Side-chain substitutions in a minibinder against an ImmA/IrrE family metallo-endopeptidase

The target was an ImmA/IrrE family metallo-endopeptidase from Alphaproteobacteria, or possibly one domain of it. The site lay toward its C-terminal end, where helices and loops presented hydrophobic side chains, charged groups and exposed backbone.

Target sequence: MRKRPNRPINKNMFAGIEITEVDVTNLDSPERIISYAQKNGYCNGACTDIERLISDNPELELDFADLGQNDARIIKVAEKRYRITVNSKHPKSRQRFSMAHEYIHYQMHRDKLAQMPDGEQILHRNEERNPIEYEANAGAADILMPKEVFMQVLKETNGKIGKMAEAFQVSTLALRYRAKNLDIPGHGL

Starting minibinder, 84 residues: QSKNPDKLSDESLQALMRFFINLFQDSIEHAKNKKLKKKFLKEGMENIIDGYAKHGSRFTKEFRKYMLKVLAELKKALSELNSQ

The two are predicted to dock like this:
């Protein structure tokens, strides 16, 4: 039997799953996002359908435009209404990482959006040491390449980066980033 | 010496080692200049040597042979690059 959620005083709960409405506008950690995506049909094999996670969220709009050197941005357009824009000139694998990065900002950094710079070359921003941007990159990697799924795919493909990139639908740059942030000591990475 | 608090199975550790070898080979192949290519060659060799020393007994004989083959190829490539 799964753990019971919190019970209100005036309610009796049966042993088993309490069906609690999931607030998709408040999945405030990568673990909650991954759990929701896996339980609700947003994962096709190793591929997390981030585009559908965004489009099914009642507070999010997604559009594509030529952003020049920038990968993506997120802006608040009205109360409880946010727009993620992704660079239309980028390959789909790069766009998916950009979507995930901005989605983390939506779930975890909403209250700070006015203070954040535009997302120029998201994966390359590690060198700026901005904690919020670092967290968004780490969270994006978490939701696109969850650690347990990453290790399973790595074993299944025998570590062949082309097959891994295909399985996750991410760039080899994203795979390299994920390898660095998985905290697997002893490998000289 | 290993500092792996979440011990990996031998199979998973071998797959991870192969993944990093592949990443270095990809980086070397796409390096934009000689300086960067030399850097990646040296780092790749160091990672193979370290991985072999720390974990070699956990790898199959076939994979250990592969690691040594790649190491020899990287040594040759670095030597050729240094002679230019």
């Amino acid at each position: 039997m799964r753990k019971r959620p919190n019970r209100p005083i005036n309610k009796n709960m049966f042993a088993g799953i309490e069906i609690t409405e999931v607030d998709v506008t408040n999945l405030d950690s990568p673990e909650r996002i991954i759990s929701y995506a896996q339980k609700n049909g947003y994962c096709n094999g190793a591929c997390t359908d981030i585009e559908r996670l965004i489009s099914d969220n009642p507070e999010l709009e997604l559009d594509f435009a030529d952003l020049g050197q920038n990968d993506a941005r997120i802006i608040k357009v009205a109360e409880k209404r946010y727009r993620i824009t992704v660079n239309s000139k980028h390959p789909k694998s790069r766009q998916r990482f950009s979507m995930a990065h901005e989605y983390i900002h939506y779930q975890m950094h909403r209250d700070k959006l006015a203070q954040m710079p535009d997302g120029e070359q998201i994966l390359h921003r590690n060198e700026e040491r901005n904690p919020i941007e670092y967290e968004a990159n780490a969270g994006a990697a978490d939701i696109l390449m969850p650690k347990e799924v990453f290790m399973q795919v790595l074993k299944e493909t025998n570590g062949k980066i082309g097959k891994m990139a295909e399985a996750f639908q991410v760039s080899t740059l994203a795979l390299r980033y994920r390898a660095k942030n998985l905290d697997i000591p002893g490998h000289g990475l | 010496q290993s500092k792996n608090p979440d011990k990996l199975s031998d199979e998973s550790l071998q797959a991870l080692m192969r993944f990093f070898i592949n990443l270095f080979q990809d980086s070397i192949e796409h390096a934009k200049n000689k300086k960067l290519k030399k850097k990646f060659l040296k780092e790749g060799m160091e990672n193979i040597i370290d991985g072999y020393a720390k974990h070699g007994s956990r790898f199959t004989k076939e994979f250990r042979k592969y690691m040594l083959k790649v190491l020899a190829e990287l040594k040759k490539a670095l030597s050729e690059l240094n002679s230019q």

Every structure and binding change described here was computed, and none was measured. Each variant was made from the working design, the best up to that point, and compared with it.

Changing arginine 18 to lysine, in the binder's first helix, gave a variant predicted to bind more weakly. Arg18 had rested against target Asn158 and hydrogen-bonded to its backbone. The variant could not be placed reliably, so its contacts were unknown, but keeping the positive charge was evidently not enough.

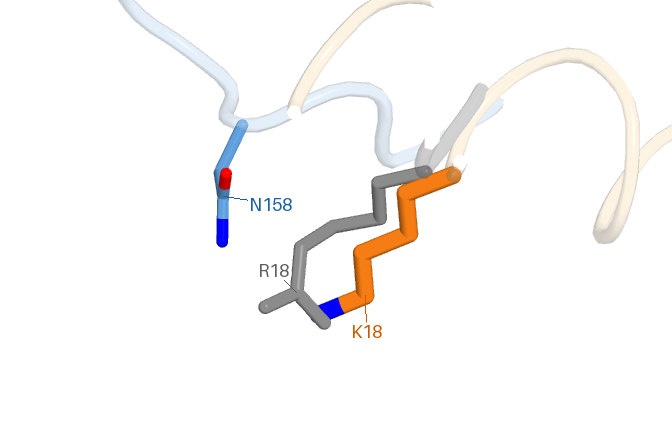
Arginine 18 to lysine beside target Asn158, with the old side chain gray, the new one orange and target residues blue. Throughout, dashed lines are the polar contacts of just the one model drawn; the text follows the consensus of the predictions, so the two can differ.

Asparagine 4 to histidine, in the binder's N-terminal loop, left predicted binding about the same. Neither side chain made lasting contact with the target, and Asn4 stayed.

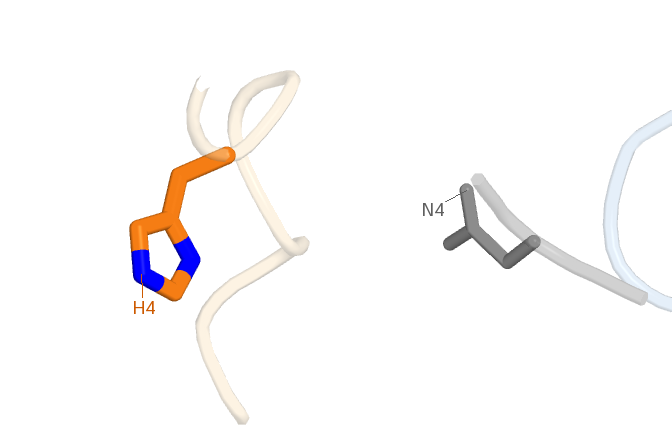
Asparagine 4 to histidine, with the old binder laid onto the new pose and no target residue close enough to draw.

With alanine 15 changed to serine in the first helix, the binder was predicted to bind more weakly. The alanine methyl group had sat against target Leu154 and Asn158. No dependable pose emerged for the variant, but a hydroxyl may be costly to bury beside a leucine.

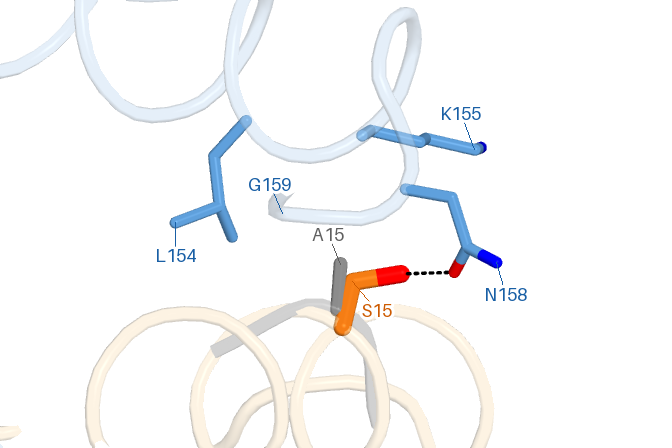
Alanine 15 to serine near target Leu154, Lys155, Asn158 and Gly159.

The phenylalanine 19 to glutamine variant was predicted to bind far more weakly. From the first helix, Phe19 had reached into a largely hydrophobic pocket formed by target Phe150, Leu154, Gly159, Ile161, Met164 and Ala179. The variant's placement was uncertain, but a smaller, polar amide probably could not fill that space as the ring had.

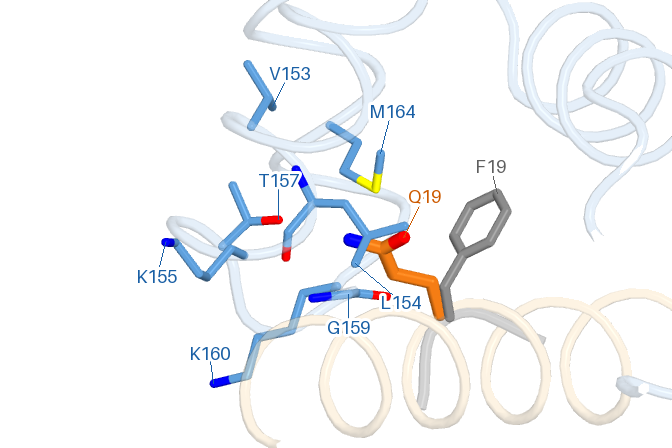
Phenylalanine 19 to glutamine, laid onto the earlier design's pose, among target residues including Leu154, Gly159 and Met164.

In the second helix, histidine 55 to threonine made no appreciable difference to predicted binding. His55 had only grazed target Gly186, and threonine found no consistent partner, so little seemed to be at stake. The starting sequence remained the working design.

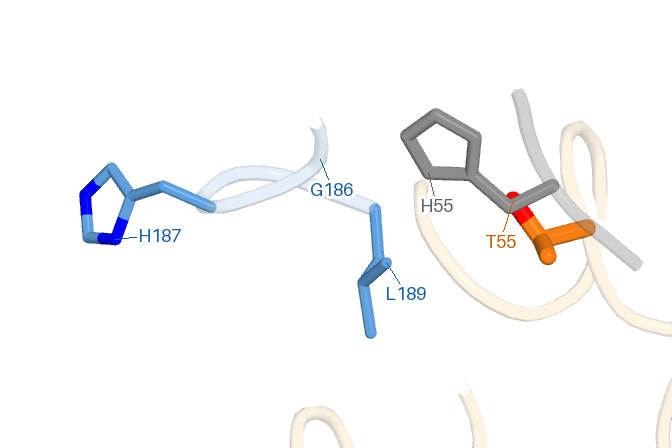
Histidine 55 to threonine near target Gly186, His187 and Leu189.

Changing arginine 18 to asparagine produced a binder predicted to bind far more tightly, and this became the working design. Asn18 kept the hydrogen bond to the backbone of target Asn158 without lying against that residue as arginine had. Elsewhere, binder Leu16 gained contact with target Leu189, and binder Asn47 bonded to the backbone of target Gly186. Binder Phe20 lost target His187, and binder Asn22 lost its bond to the backbone of target Gly159. Given the lysine result, a short, neutral donor may suit this spot better than a long, flexible cation, especially with target Lys160 nearby. The contacts alone did not explain the size of the gain.

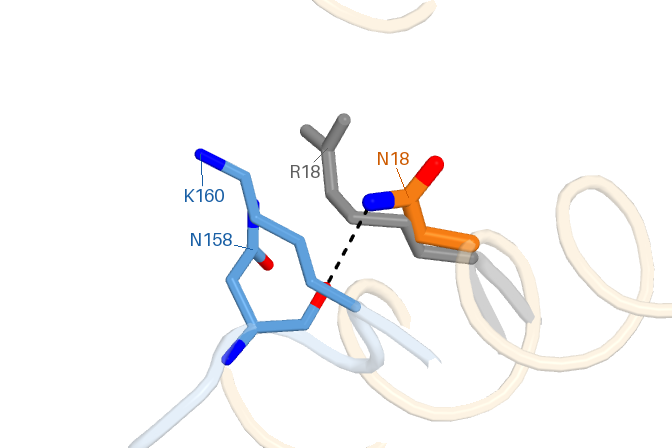
Arginine 18 to asparagine beside target Asn158 and Lys160.

Predicted binding held about level when asparagine 47 was changed to histidine in the second helix. Asn47 had touched target His187 as well as bonding to Gly186, whereas histidine kept neither contact. The pose shifted, and binder His55 parted from target Leu189. These interactions appeared dispensable, though the working design kept Asn47.

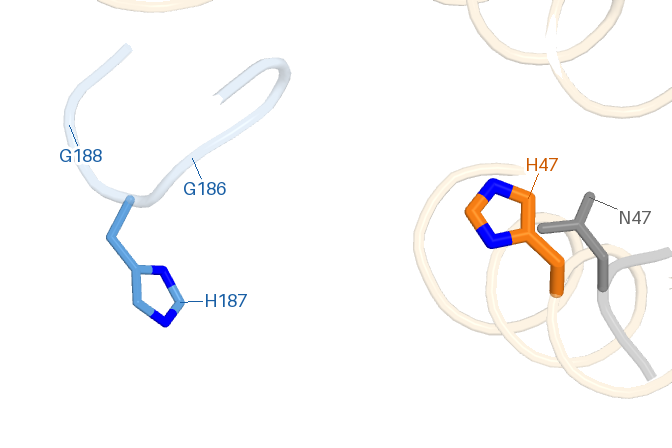
Asparagine 47 to histidine near target Gly186, His187 and Gly188.

With lysine 3 changed to isoleucine in the N-terminal loop, the binder was predicted to bind more tightly. Lys3 had merely brushed target Asp183, Ile184 and Pro185. Ile3 settled against target Met151, Leu182 and Ile184, and its backbone hydrogen-bonded to that of Leu182. Binder Gln1 and Ser2 gained hydrogen bonds to target Asp142 and Lys147, respectively, while binder Asn47 lost its bond to target Gly186. A branched hydrocarbon plausibly anchored the loop on this hydrophobic patch. The substitution was carried forward.

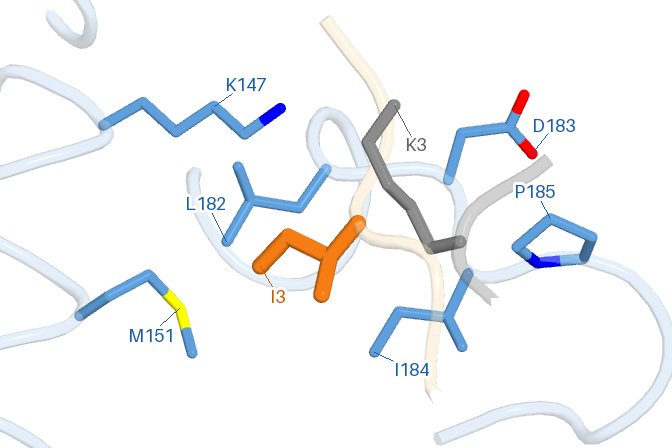
Lysine 3 to isoleucine among target residues including Met151, Leu182 and Ile184.

The isoleucine 3 to serine variant was predicted to bind more weakly, so Ile3 stayed. Serine reached only target Ile184. The new hydrogen bonds from binder Gln1 and Ser2 disappeared, as did the contact between binder Leu8 and target Met151. This suggested that isoleucine's hydrophobic bulk mattered, beyond simply removing lysine's charge.

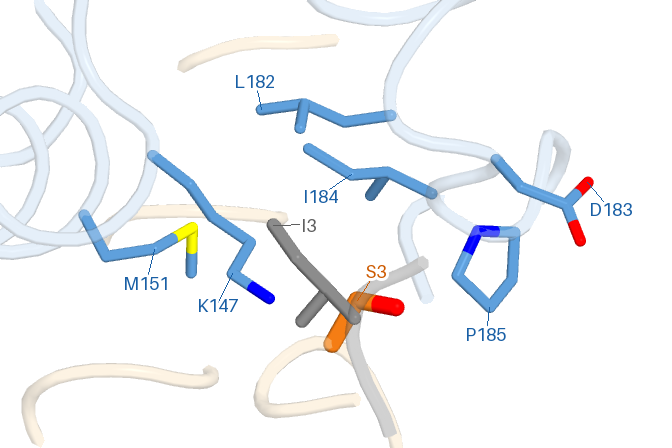
Isoleucine 3 to serine among target residues including Met151, Leu182 and Ile184.

Alanine 15 to leucine yielded a binder predicted to bind far more weakly. Leucine still met target Leu154 and Asn158 and added Lys155, but binder Glu11 lost its contact with that lysine, and binder Asp26 lost target Ile161. The binder's N-terminus also rearranged, gaining contacts with target Lys147 while trading its hydrogen bond to Asp142 for simple contact. Leucine probably crowded a place where the helix ran close to the target. Together with serine, it pointed to a need for something both small and nonpolar, and Ala15 was retained.

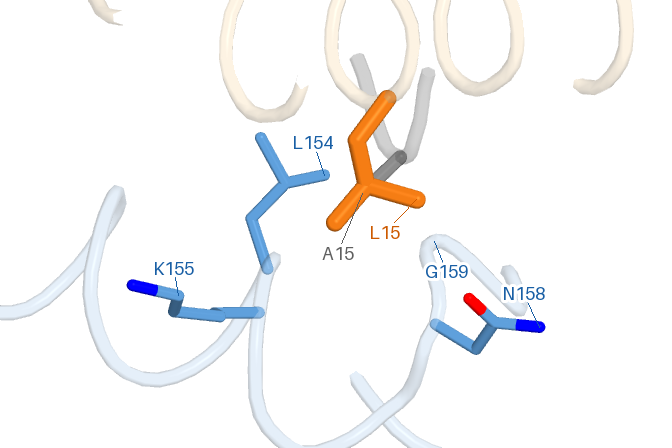
Alanine 15 to leucine near target Leu154, Lys155, Asn158 and Gly159.

When phenylalanine 20 was changed to glutamine in the first helix, the variant was predicted to bind more tightly and became the working design. The ring had lain against target Ala179, Ile184 and Leu189, while glutamine lay against Ile184 and Pro185. Binder Phe19 now reached target Ile184, binder Asn22 regained its bond to target Gly159, and binder Gln1 gained a backbone hydrogen bond to target Lys147. Binder Asp26 lost contact with target Ile161. A slimmer, more flexible side chain may have let the helix seat better against the target's C-terminal loop. The same exchange had been very costly at neighboring position 19, which faced into the pocket.

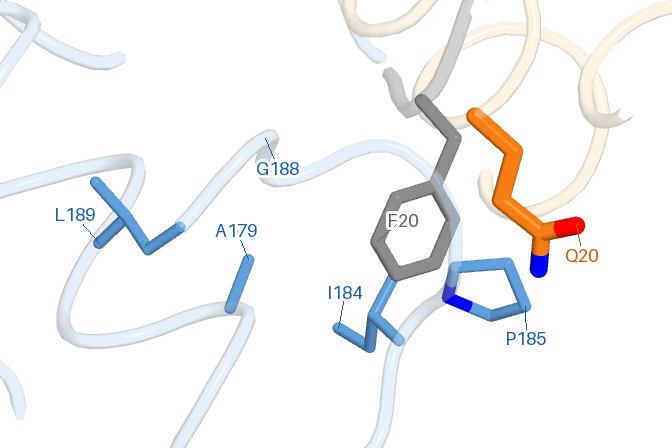
Phenylalanine 20 to glutamine near target Ala179, Ile184, Pro185, Gly188 and Leu189.

Glutamine 14 to asparagine had essentially no effect on predicted binding and was not kept. Although this position lay in the first helix, neither amide engaged the target consistently.

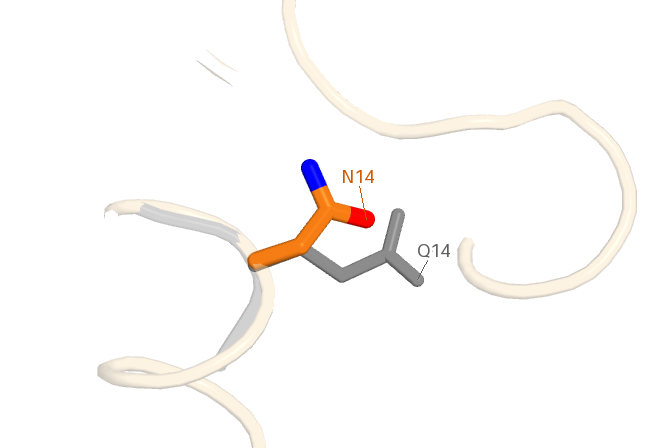
Glutamine 14 to asparagine, with no target residue close enough to draw.

The phenylalanine 24 to tyrosine variant was predicted to bind about as tightly as the working design. Both rings leaned from the first helix onto target Pro185 and Gly186, and tyrosine added a hydrogen bond to the Gly186 backbone. That bond may only have repaid the cost of taking the hydroxyl out of water. Phe24 stayed.

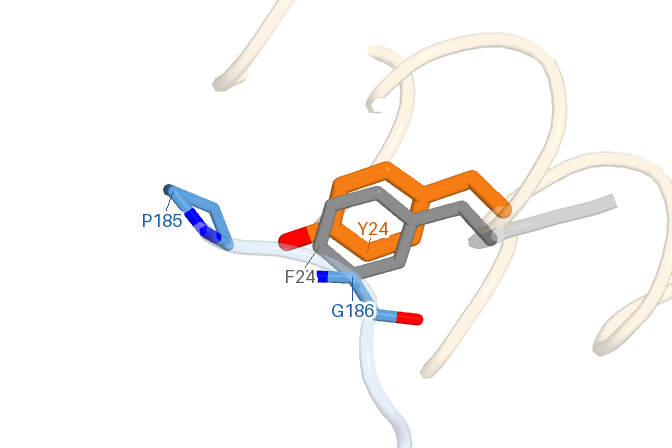
Phenylalanine 24 to tyrosine beside target Pro185 and Gly186.

Changing aspartate 6 to glutamate left predicted binding largely unchanged. Neither acid in this loop position had a regular partner on the target, and the substitution was dropped.

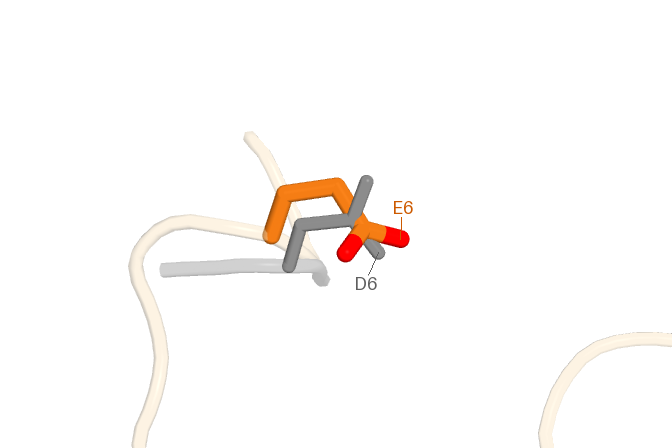
Aspartate 6 to glutamate, with no target residue near enough to show.

With leucine 16 changed to proline, the binder was predicted to bind far more weakly. Leu16 had bridged target Leu154 and Ile184, whereas proline touched Leu154 and Pro185. Binder Gln1 lost target Leu182, binder Ser2 lost its bond to target Lys147, and binder Ile3 lost target Ile184. New contacts from binder Ile3, Pro5 and Gln20 did not compensate. Proline lacks the backbone NH that a helix uses for hydrogen bonding, so it probably distorted the first helix as well as removing hydrophobic bulk. Leu16 was retained.

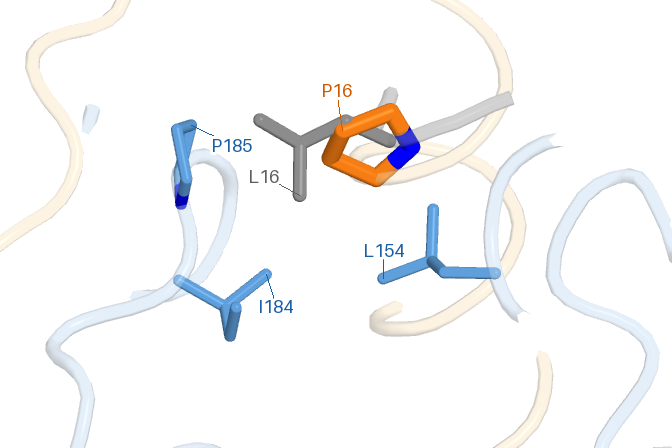
Leucine 16 to proline near target Leu154, Ile184 and Pro185.

Leucine 8 to tyrosine, in the N-terminal loop, brought no clear change in predicted binding. Tyrosine preserved the contact with target Met151 and both touched and hydrogen-bonded to target Glu148. However, binder Gln1 lost its bond to target Lys147, and binder Ala15 lost target Leu154. Gains and losses may have cancelled, and Leu8 stayed.

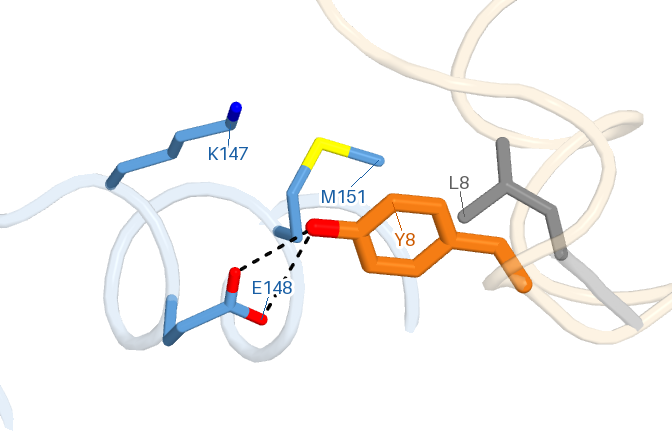
Leucine 8 to tyrosine near target Lys147, Glu148 and Met151.

The best design overall combined lysine 3 to isoleucine, arginine 18 to asparagine and phenylalanine 20 to glutamine. It was predicted to bind far more tightly than the start, with a confidently modelled interface.

Final sequence: QSINPDKLSDESLQALMNFQINLFQDSIEHAKNKKLKKKFLKEGMENIIDGYAKHGSRFTKEFRKYMLKVLAELKKALSELNSQ

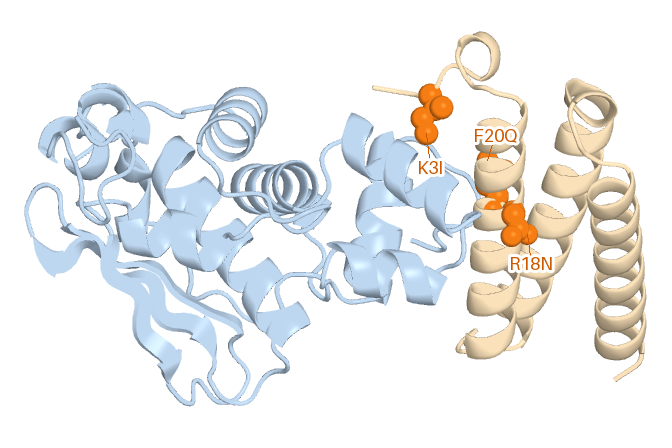
The whole final complex, with the target pale blue, the binder pale orange and the side chains that differ from the start as orange spheres.

Against this target, the predictions favored an interface carried by the binder's first helix. At its center were an aromatic Phe19 filling the hydrophobic pocket, a helix-compatible Leu16 spanning target Leu154 and Ile184, and a small, nonpolar Ala15. Beside these, they favored neutral amides: Asn18 bonding to the backbone of target Asn158, and Gln20 lying against target Ile184 and Pro185. In the N-terminal loop, they preferred a hydrophobic Ile3 on target Met151, Leu182 and Ile184. Binder Asn22, Leu23, Asp26 and Ser27 extended the modelled interface, including a salt bridge from Asp26 to target Arg176, but were never varied.

The predictions disfavored long cationic side chains at binder position 18, lysine or serine at 3, a hydroxyl or added bulk at 15, proline at 16 and a polar replacement for the ring at 19. The substitutions tried at 4, 6, 14, 47 and 55 mattered little, and extra hydrogen bonds from tyrosine at 8 or 24 brought no predicted gain.